# Designing a minibinder for a death-on-curing family toxin

The binder covers a mostly helical surface of its target, a bacterial death-on-curing family toxin from a type II toxin-antitoxin system. The surface mixes hydrophobic, polar and charged side chains, and the 68-residue minibinder meets it with two helices and a C-terminal tail.

Target sequence: MPDSSPDEPRWLSRTIVDAIHDDQINSHGGLPGINNDGLIESALARPRNRWAYGGPETDLATLAAAYGFGIAKNHGYRDANKRTAFMSMYVFLGLNGRRIVAEQKEVVSLMEDIAADRCAEEELASWLRSHTEPR

Starting binder sequence: QIREELTPEDRRAIEEGLRRFRESFKALMEGSRDDDSDEEFEEELEAAEEILRELLEAAYLGRFILRV

The two are predicted to dock like this:
């Protein structure tokens, strides 16, 4: 029987996510620094927990959505949480062979909807499934 | 608004952005205790830089410029 189990994805290190955040502050402004370190750690644990407990149907879109939702909603950084969340999803998917393709206005609206409780984590995963392609 | 080619100025800005990202990553790594090999560190950074280059190129062609 062929092995149908998904390979474990390449995860984002805390260092990569912090570097993404630092770059977003330097490029586009905002208050640098961390509001709550534990909230960042919690956001980064979210996708690993989905992988560990989510069953065989867990896919990259689900894991990327866990990153994006956790980073944007937990607000562990002082500023740039939405920008960091999107870029973290982009990098995670890229490390795992997928690329997000979408218009800038749609991405901005998506991230605003997540922050305003108008987009659930599963809705984000569905959006990612329809807006990614092989890299 | 959407463009077909990057200008020389665009390319310079992209390279400068990637350089800043690389420097931030390395500075953060210096501040942490790390038993991993330098090879794993460099591999992660190189992969992330390649992915970020793709994003920055798309942004400069008019697709992904997010404002604060």
């Amino acid at each position: 029987m062929p092995d149908s189990s998904p390979d474990e994805p390449r995860w984002l290190s805390r260092t990569i996510v912090d570097a993404i955040h630092d770059d977003q502050i330097n490029s586009h402004g905002g208050l640098p620094g961390i509001n709550n370190d534990g909230l960042i750690e919690s956001a980064l644990a979210r996708p690993r927990n989905r992988w560990a407990y989510g069953g065989p149907e867990t896919d990259l879109a689900t894991l990327a959505a866990a990153y994006g939702f956790g980073i944007a909603k937990n607000h562990g950084y002082r500023d740039a949480n939405k920008r960091t969340a999107f870029m973290s999803m982009y990098v995670f998917l890229g490390l795992n062979g997928r690329r997000i393709v979408a218009e800038q206005k749609e991405v901005v609206s998506l991230m605003e909807d997540i922050a305003a409780d108008r987009c659930a984590e599963e809705e984000l995963a569905s959006w990612l499934r329809s807006h990614t392609e092989p890299r | 608004q959407i463009r077909e080619e990057l200008t020389p100025e665009d390319r310079r800005a992209i390279e400068e952005g990637l350089r800043r990202f690389r420097e931030s990553f390395k500075a953060l790594m210096e501040g942490s205790r790390d038993d991993d090999s330098d090879e794993e560190f460099e591999e992660e950074l190189e992969a992330a830089e390649e992915i970020l280059r793709e994003l920055l190129e798309a942004a400069y062609l008019g697709r992904f410029i997010l404002r604060v």

All structures here, and every gain, loss or tie, are estimated by computation rather than measured. Each design is made from and compared with the best one so far, called the current lead. Changes are always to binder residues.

## The second helix and the tail

How does A48->M, in the second helix, compare with the starting design?

It is computed to be strongly unfavorable. A48 rests against target I16, while methionine also reaches target V91 and L95. More contact need not mean a better fit, and the longer side chain may crowd a space suited to alanine. The start remains the current lead.

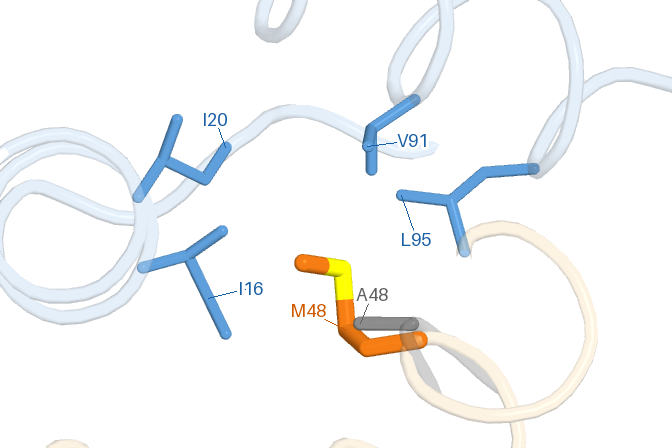
A48->M with target I16, I20, V91 and L95, showing the old side chain in gray, the new one in orange and target residues in blue. Only one of the repeated predictions is pictured each time, with dashes for its possible hydrogen bonds; the discussion ignores those that don't recur across predictions.

What does L55->Y do farther along that helix?

The modelled interaction gets stronger, and this design becomes the current lead. Tyrosine lies against target M87 and Y90, just as leucine does, and binder R20 loses a hydrogen bond to target S27. The contacts alone do not explain the gain, though a flat ring may cover this hydrophobic patch better.

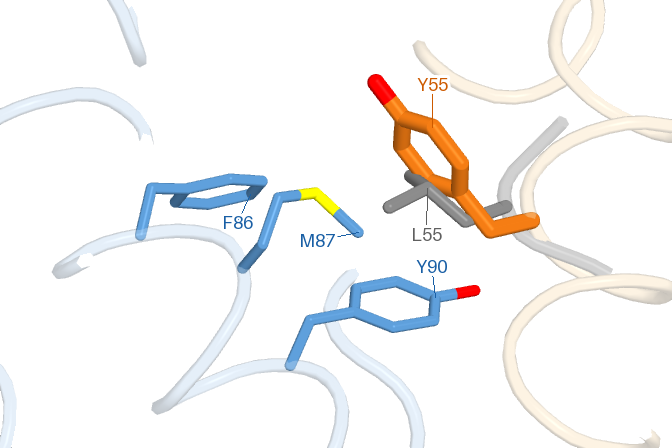
L55->Y beside target F86, M87 and Y90.

How does I65->Q fare in the tail?

It is computed to be neutral and is not kept. Isoleucine leans on target E103 and Q104, whereas glutamine makes a backbone hydrogen bond to Q104. The two kinds of contact may roughly offset each other.

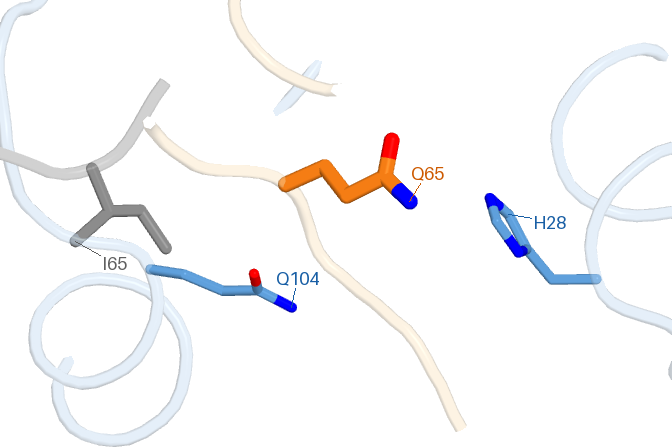
I65->Q near target H28 and Q104, with the old binder laid onto the new pose.

What about a negative charge there, I65->D?

This design ties in silico, so I65 stays. Aspartate touches target Q104 but no longer E103, and binder V68 picks up target V107. Isoleucine's hydrophobic bulk seems to contribute little here.

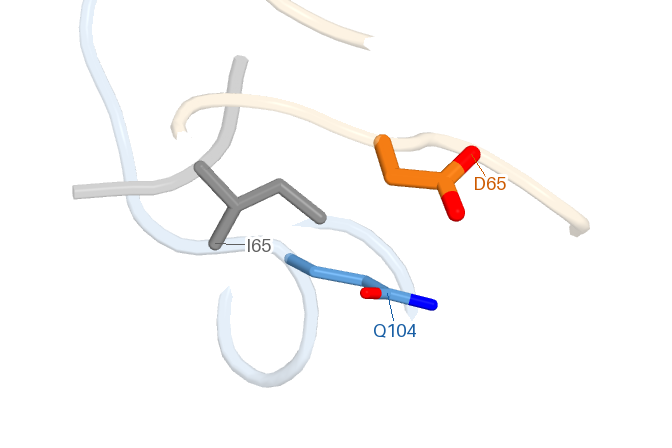
I65->D beside target Q104, with the old binder laid onto the new pose.

What happens when A48->Q is paired with L66->S?

The design underperforms by a wide margin in silico and is set aside. In the current lead, A48 contacts target I16 and L66 only grazes target E103. The new complex cannot be placed reliably, so its contacts are unknown. A large polar residue at 48 would fit the idea of crowding, but this pair cannot establish the cause.

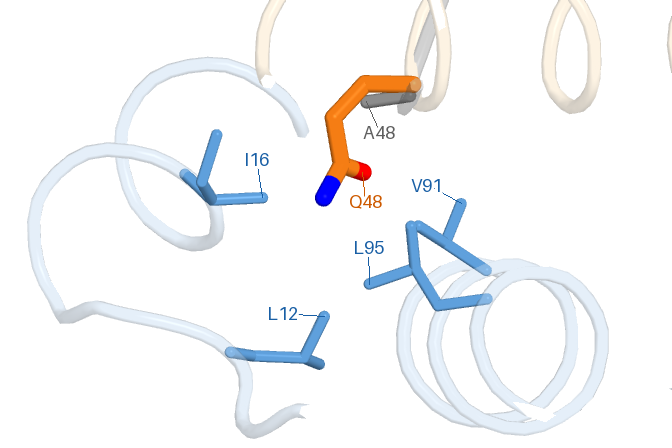
A48->Q among target L12, I16, V91 and L95.

## The first helix, the tail and the connecting loop

What is the effect of F25->H in the first helix?

The modelled interaction gets weaker, and F25 is retained. Phenylalanine covers target T15, I16 and A19, while histidine misses A19. Binder F21 and A48 also lose target I16, although other contacts form with target T15 and S27. The smaller, more polar ring probably supports this hydrophobic cluster less well.

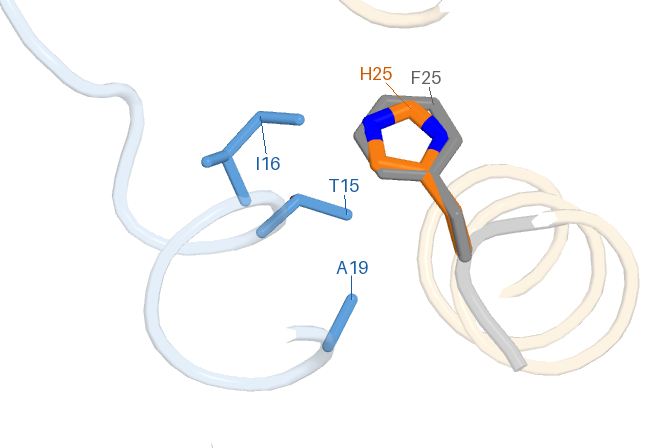
F25->H against target T15, I16 and A19.

How does the tail respond to F64->M with I65->P?

The pair is computed to be favorable, and both changes enter the current lead. M64 keeps phenylalanine's contact with target F86 but gives up Y90. P65 keeps target Q104 and trades E103 for the hydrophobic V107 and V108. Binder Y55 gains target F86, and backbone hydrogen bonds form from binder G62 to target Q104 and from binder L66 to target H28. Proline restricts the backbone and may settle the tail, but neither change is tested alone.

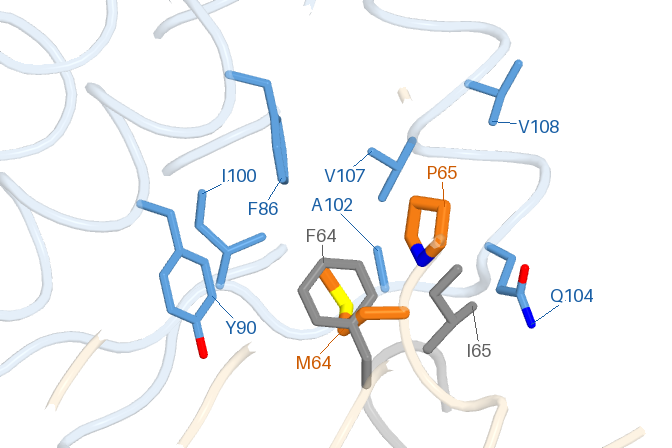
F64->M and I65->P with target F86, Y90, Q104, V107 and V108.

What follows from D36->L, in the loop between the helices?

It outperforms the current lead in silico and takes its place. Aspartate has no lasting target contact, and leucine only brushes target S13. Nearby, however, binder S32 gains a hydrogen bond to target T15, and binder R33 forms a salt bridge with target D37 while nearing the like-charged target R14. The benefit may therefore be indirect, arising from how the loop sits.

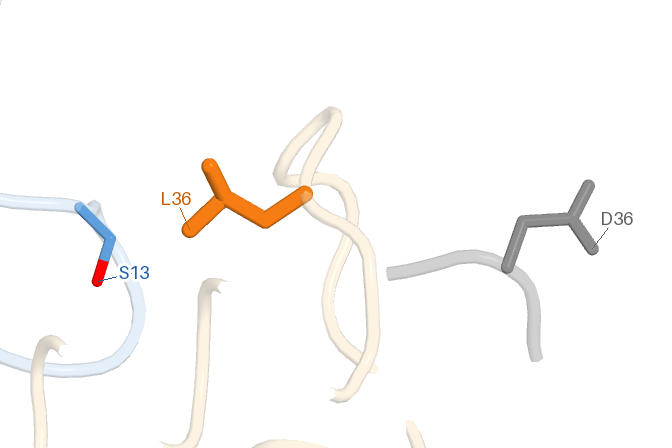
D36->L near target S13, with the old binder laid onto the new pose.

## Contacts along the second helix and its flanking loops

Where does a design with Y55->W and L66->H stand?

It is level with the current lead in silico and is not adopted. Tryptophan meets target F86, M87 and Y90 as tyrosine does, and histidine preserves the backbone hydrogen bond to target H28. Binder M64 loses target F86 and binder R33 moves away from target R14, with no evident net effect.

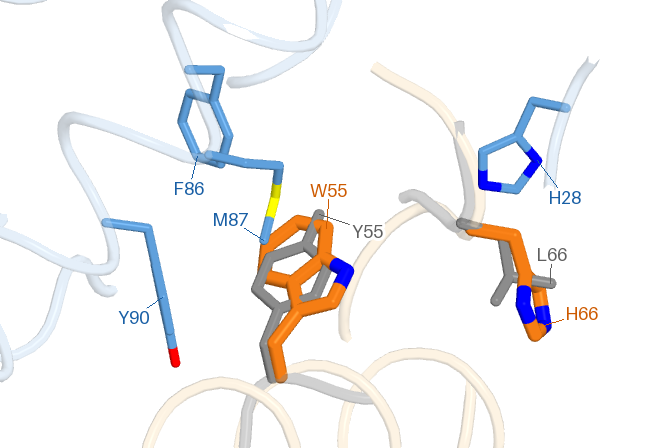
Y55->W and L66->H with target H28, F86, M87 and Y90.

What does L66->S do on its own?

The modelled interaction holds steady, and L66 stays. Either residue bonds to target H28 through the backbone, which plausibly makes the side chain secondary. This points toward A48->Q as the problem in the earlier pair, although the tail has since changed.

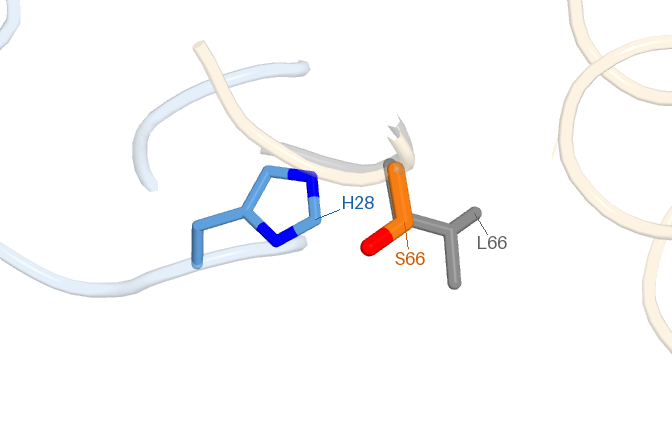
L66->S beside target H28.

How does Y55->F, which removes a hydroxyl group, compare?

It is computed to make little difference, so Y55 remains. Both rings contact target F86, M87 and Y90. With phenylalanine, tyrosine and tryptophan all accommodated, the aromatic surface appears to matter more than the hydroxyl.

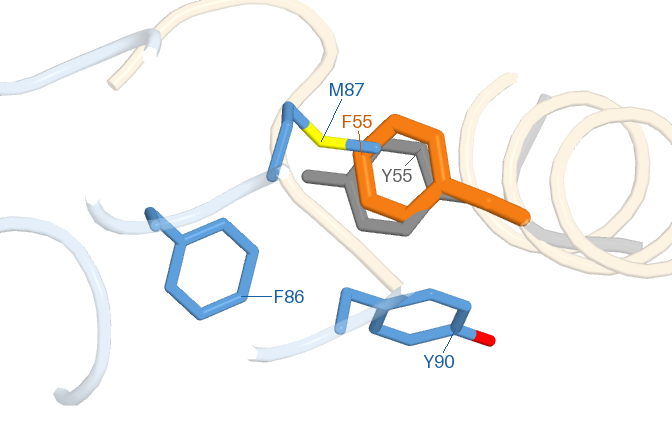
Y55->F against target F86, M87 and Y90.

What comes of lengthening an acidic loop residue with D34->E?

The result is a tie in silico, leaving D34 in place. Both acids sit against target S13 and R14, and hydrogen bond to the backbone of target R14 and T15 and to the T15 side chain. Binder R33 loses its salt bridge to target D37 but also leaves the like charge of target R14, effects that may cancel.

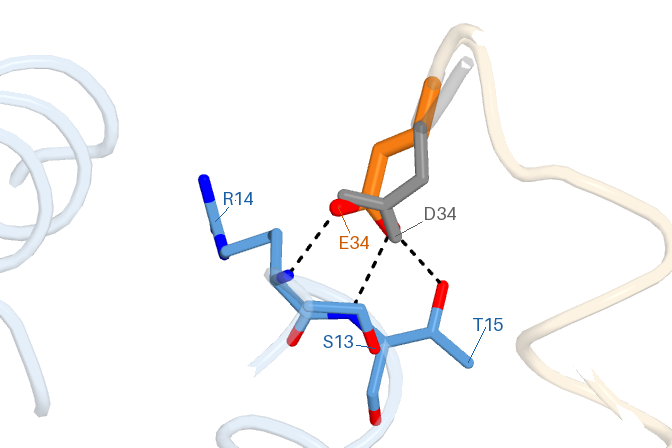
D34->E with target S13, R14 and T15.

How do L45->Y and G62->L perform together?

They underperform in silico and are dropped. L45 has no consistent target contact, and tyrosine only skims target I16. Leucine at 62 loses glycine's backbone hydrogen bond to target Q104. Glycine allows backbone shapes that leucine resists, so the tail may be disturbed, though either change could be responsible.

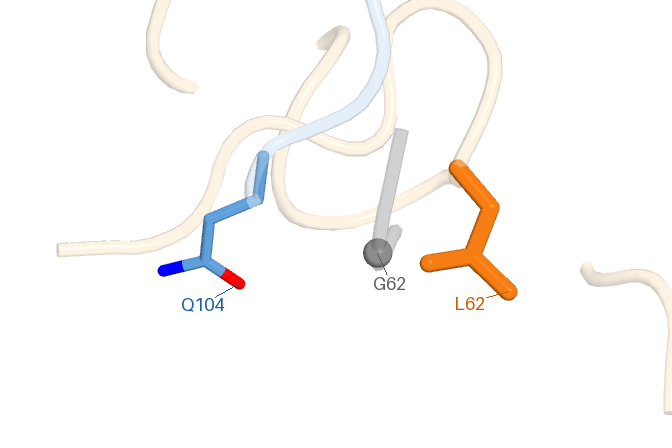
G62->L near target Q104.

## Side chains around the rim

What happens when E54->Q removes a charge from the second helix?

The modelled interaction is about as strong as before, and E54 is kept. Salt bridges to target R99 and R135 give way to a hydrogen bond with R135, which also loses contact with binder I51. Exposed salt bridges often add little because water competes for the charges, and that may apply here.

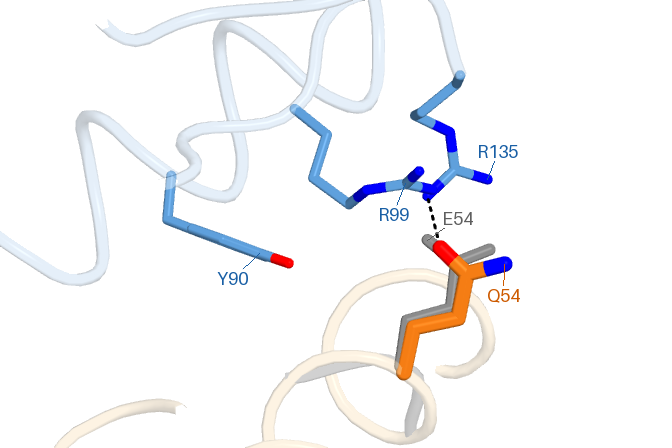
E54->Q with target Y90, R99 and R135.

And when L28->E adds a charge to the first helix?

The change is computed to be neutral and is not carried forward. Glutamate retains leucine's contacts with target D18 and A19, despite sharing the charge of D18, and binder S24 gains target A19. Glutamate's methylene groups may supply enough of the packing.

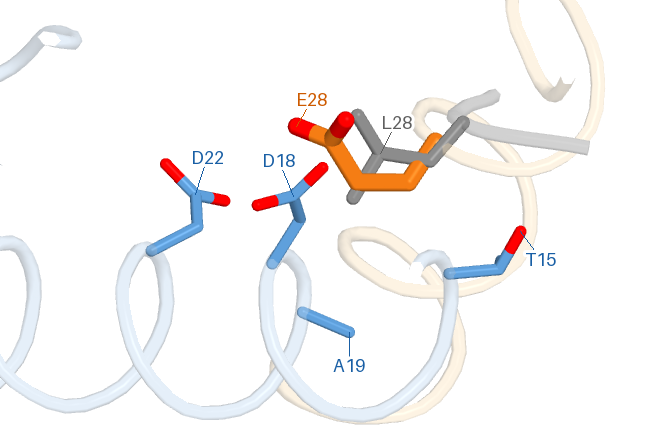
L28->E beside target T15, D18, A19 and D22.

How does L28->Q combined with E50->D fare?

It matches the current lead in silico without replacing it. Glutamine also preserves contact with target D18 and A19, and either acid at 50 scarcely reaches target R135. Binder S24 gains target D22, while binder E44 stops packing against target S13. Both changed positions appear tolerant.

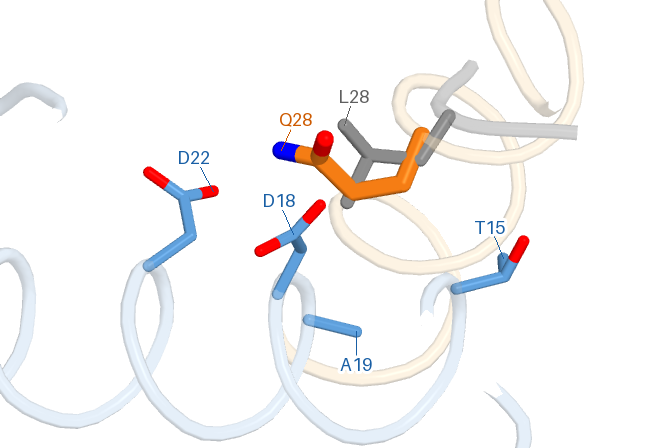
L28->Q beside target T15, D18, A19 and D22.

## The tail's tip and the second helix

What is the effect of L66->N?

The modelled interaction is essentially unchanged, as is the choice of current lead. Asparagine keeps the backbone hydrogen bond to target H28, like leucine, histidine and serine, which again suggests that the main chain does the work.

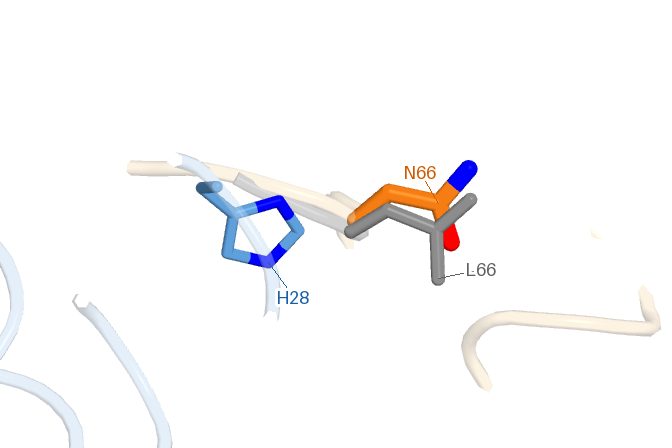
L66->N beside target H28.

Where do E54->R and R67->Y leave the design?

Together they are computed to be neutral, and neither is kept. R54 loses the salt bridges to target R99 and R135 and finds no stable partner. Y67 still rests on target H28, but gives up arginine's hydrogen bond to that residue's backbone and its contact with target R83. Relief from repulsion with R83 might offset the losses, but the pair leaves this open.

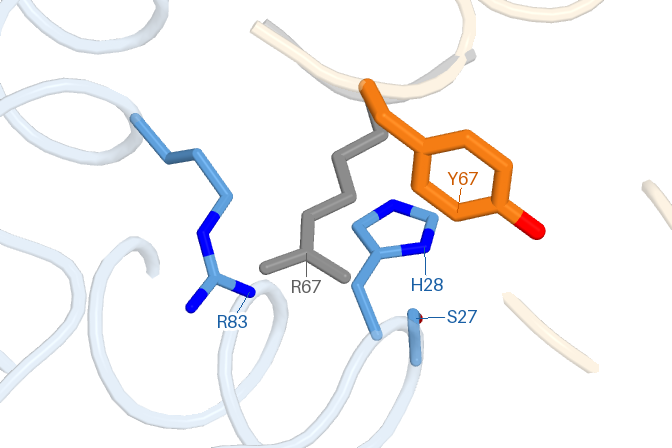
R67->Y with target S27, H28 and R83.

What does A48->M do in the company of V68->I?

The modelled interaction gets weaker, so the current lead stands. M48 adds target I20 and V91 to alanine's contact with I16, while binder F21 loses target I16 and I20. I68 keeps target F86 and M111 and exchanges V107 for R83. Methionine may displace F21, consistent with its poor result alone. The loss is smaller this time, but the background differs, so V68->I cannot be credited.

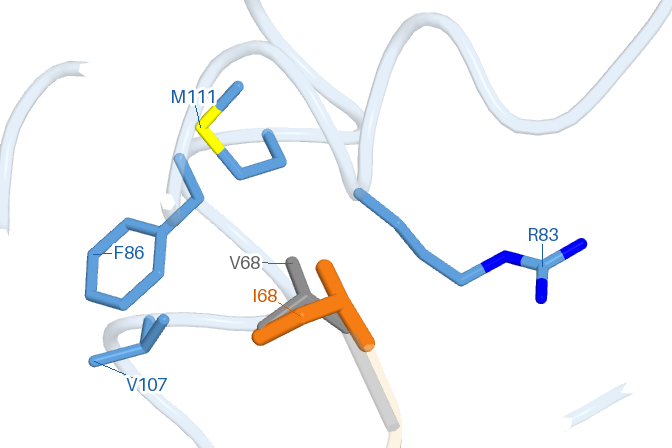
V68->I among target R83, F86, V107 and M111.

## The whole interface

The best design carries D36->L, L55->Y, F64->M and I65->P, and it far outperforms the start in silico, with a confidently predicted interface.

Final binder sequence: QIREELTPEDRRAIEEGLRRFRESFKALMEGSRDDLSDEEFEEELEAAEEILREYLEAAYLGRMPLRV

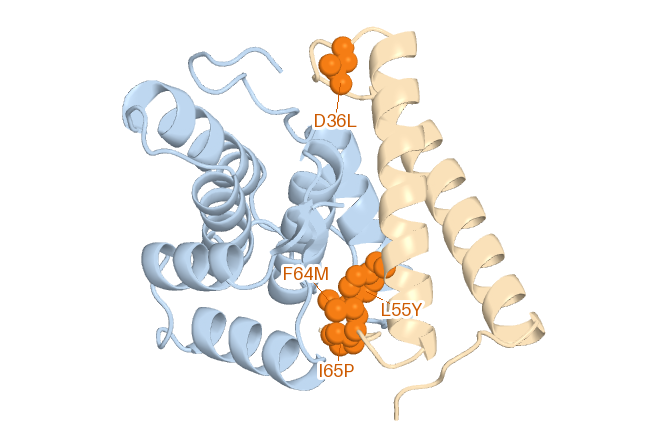
The final complex, with the target in pale blue, the binder in pale orange and side chains that differ from the start as orange spheres.

The predictions favor a closely fitted hydrophobic center. Binder F21 and F25 cover the target helix around I16 and A19, with a small alanine beside them at 48. Binder I51 and L52 meet target V91, and an aromatic ring at 55 suits target F86, M87 and Y90.

Around this center, the models favor loops placed to form hydrogen bonds. An acid at binder 34 engages target R14 and T15, and leucine is preferred to aspartate at 36. In the tail, the M64 and P65 pairing covers target F86, V107 and V108, while binder G62 and residue 66 bond through the backbone to target Q104 and H28, respectively. Binder positions 28, 54 and 66 accept varied side chains.

The predictions argue against bulk at 48, histidine at 25, and tyrosine at 45 combined with leucine at 62. They favor preserving the packing around target I16 and the tail's backbone bonds over simply adding larger side chains.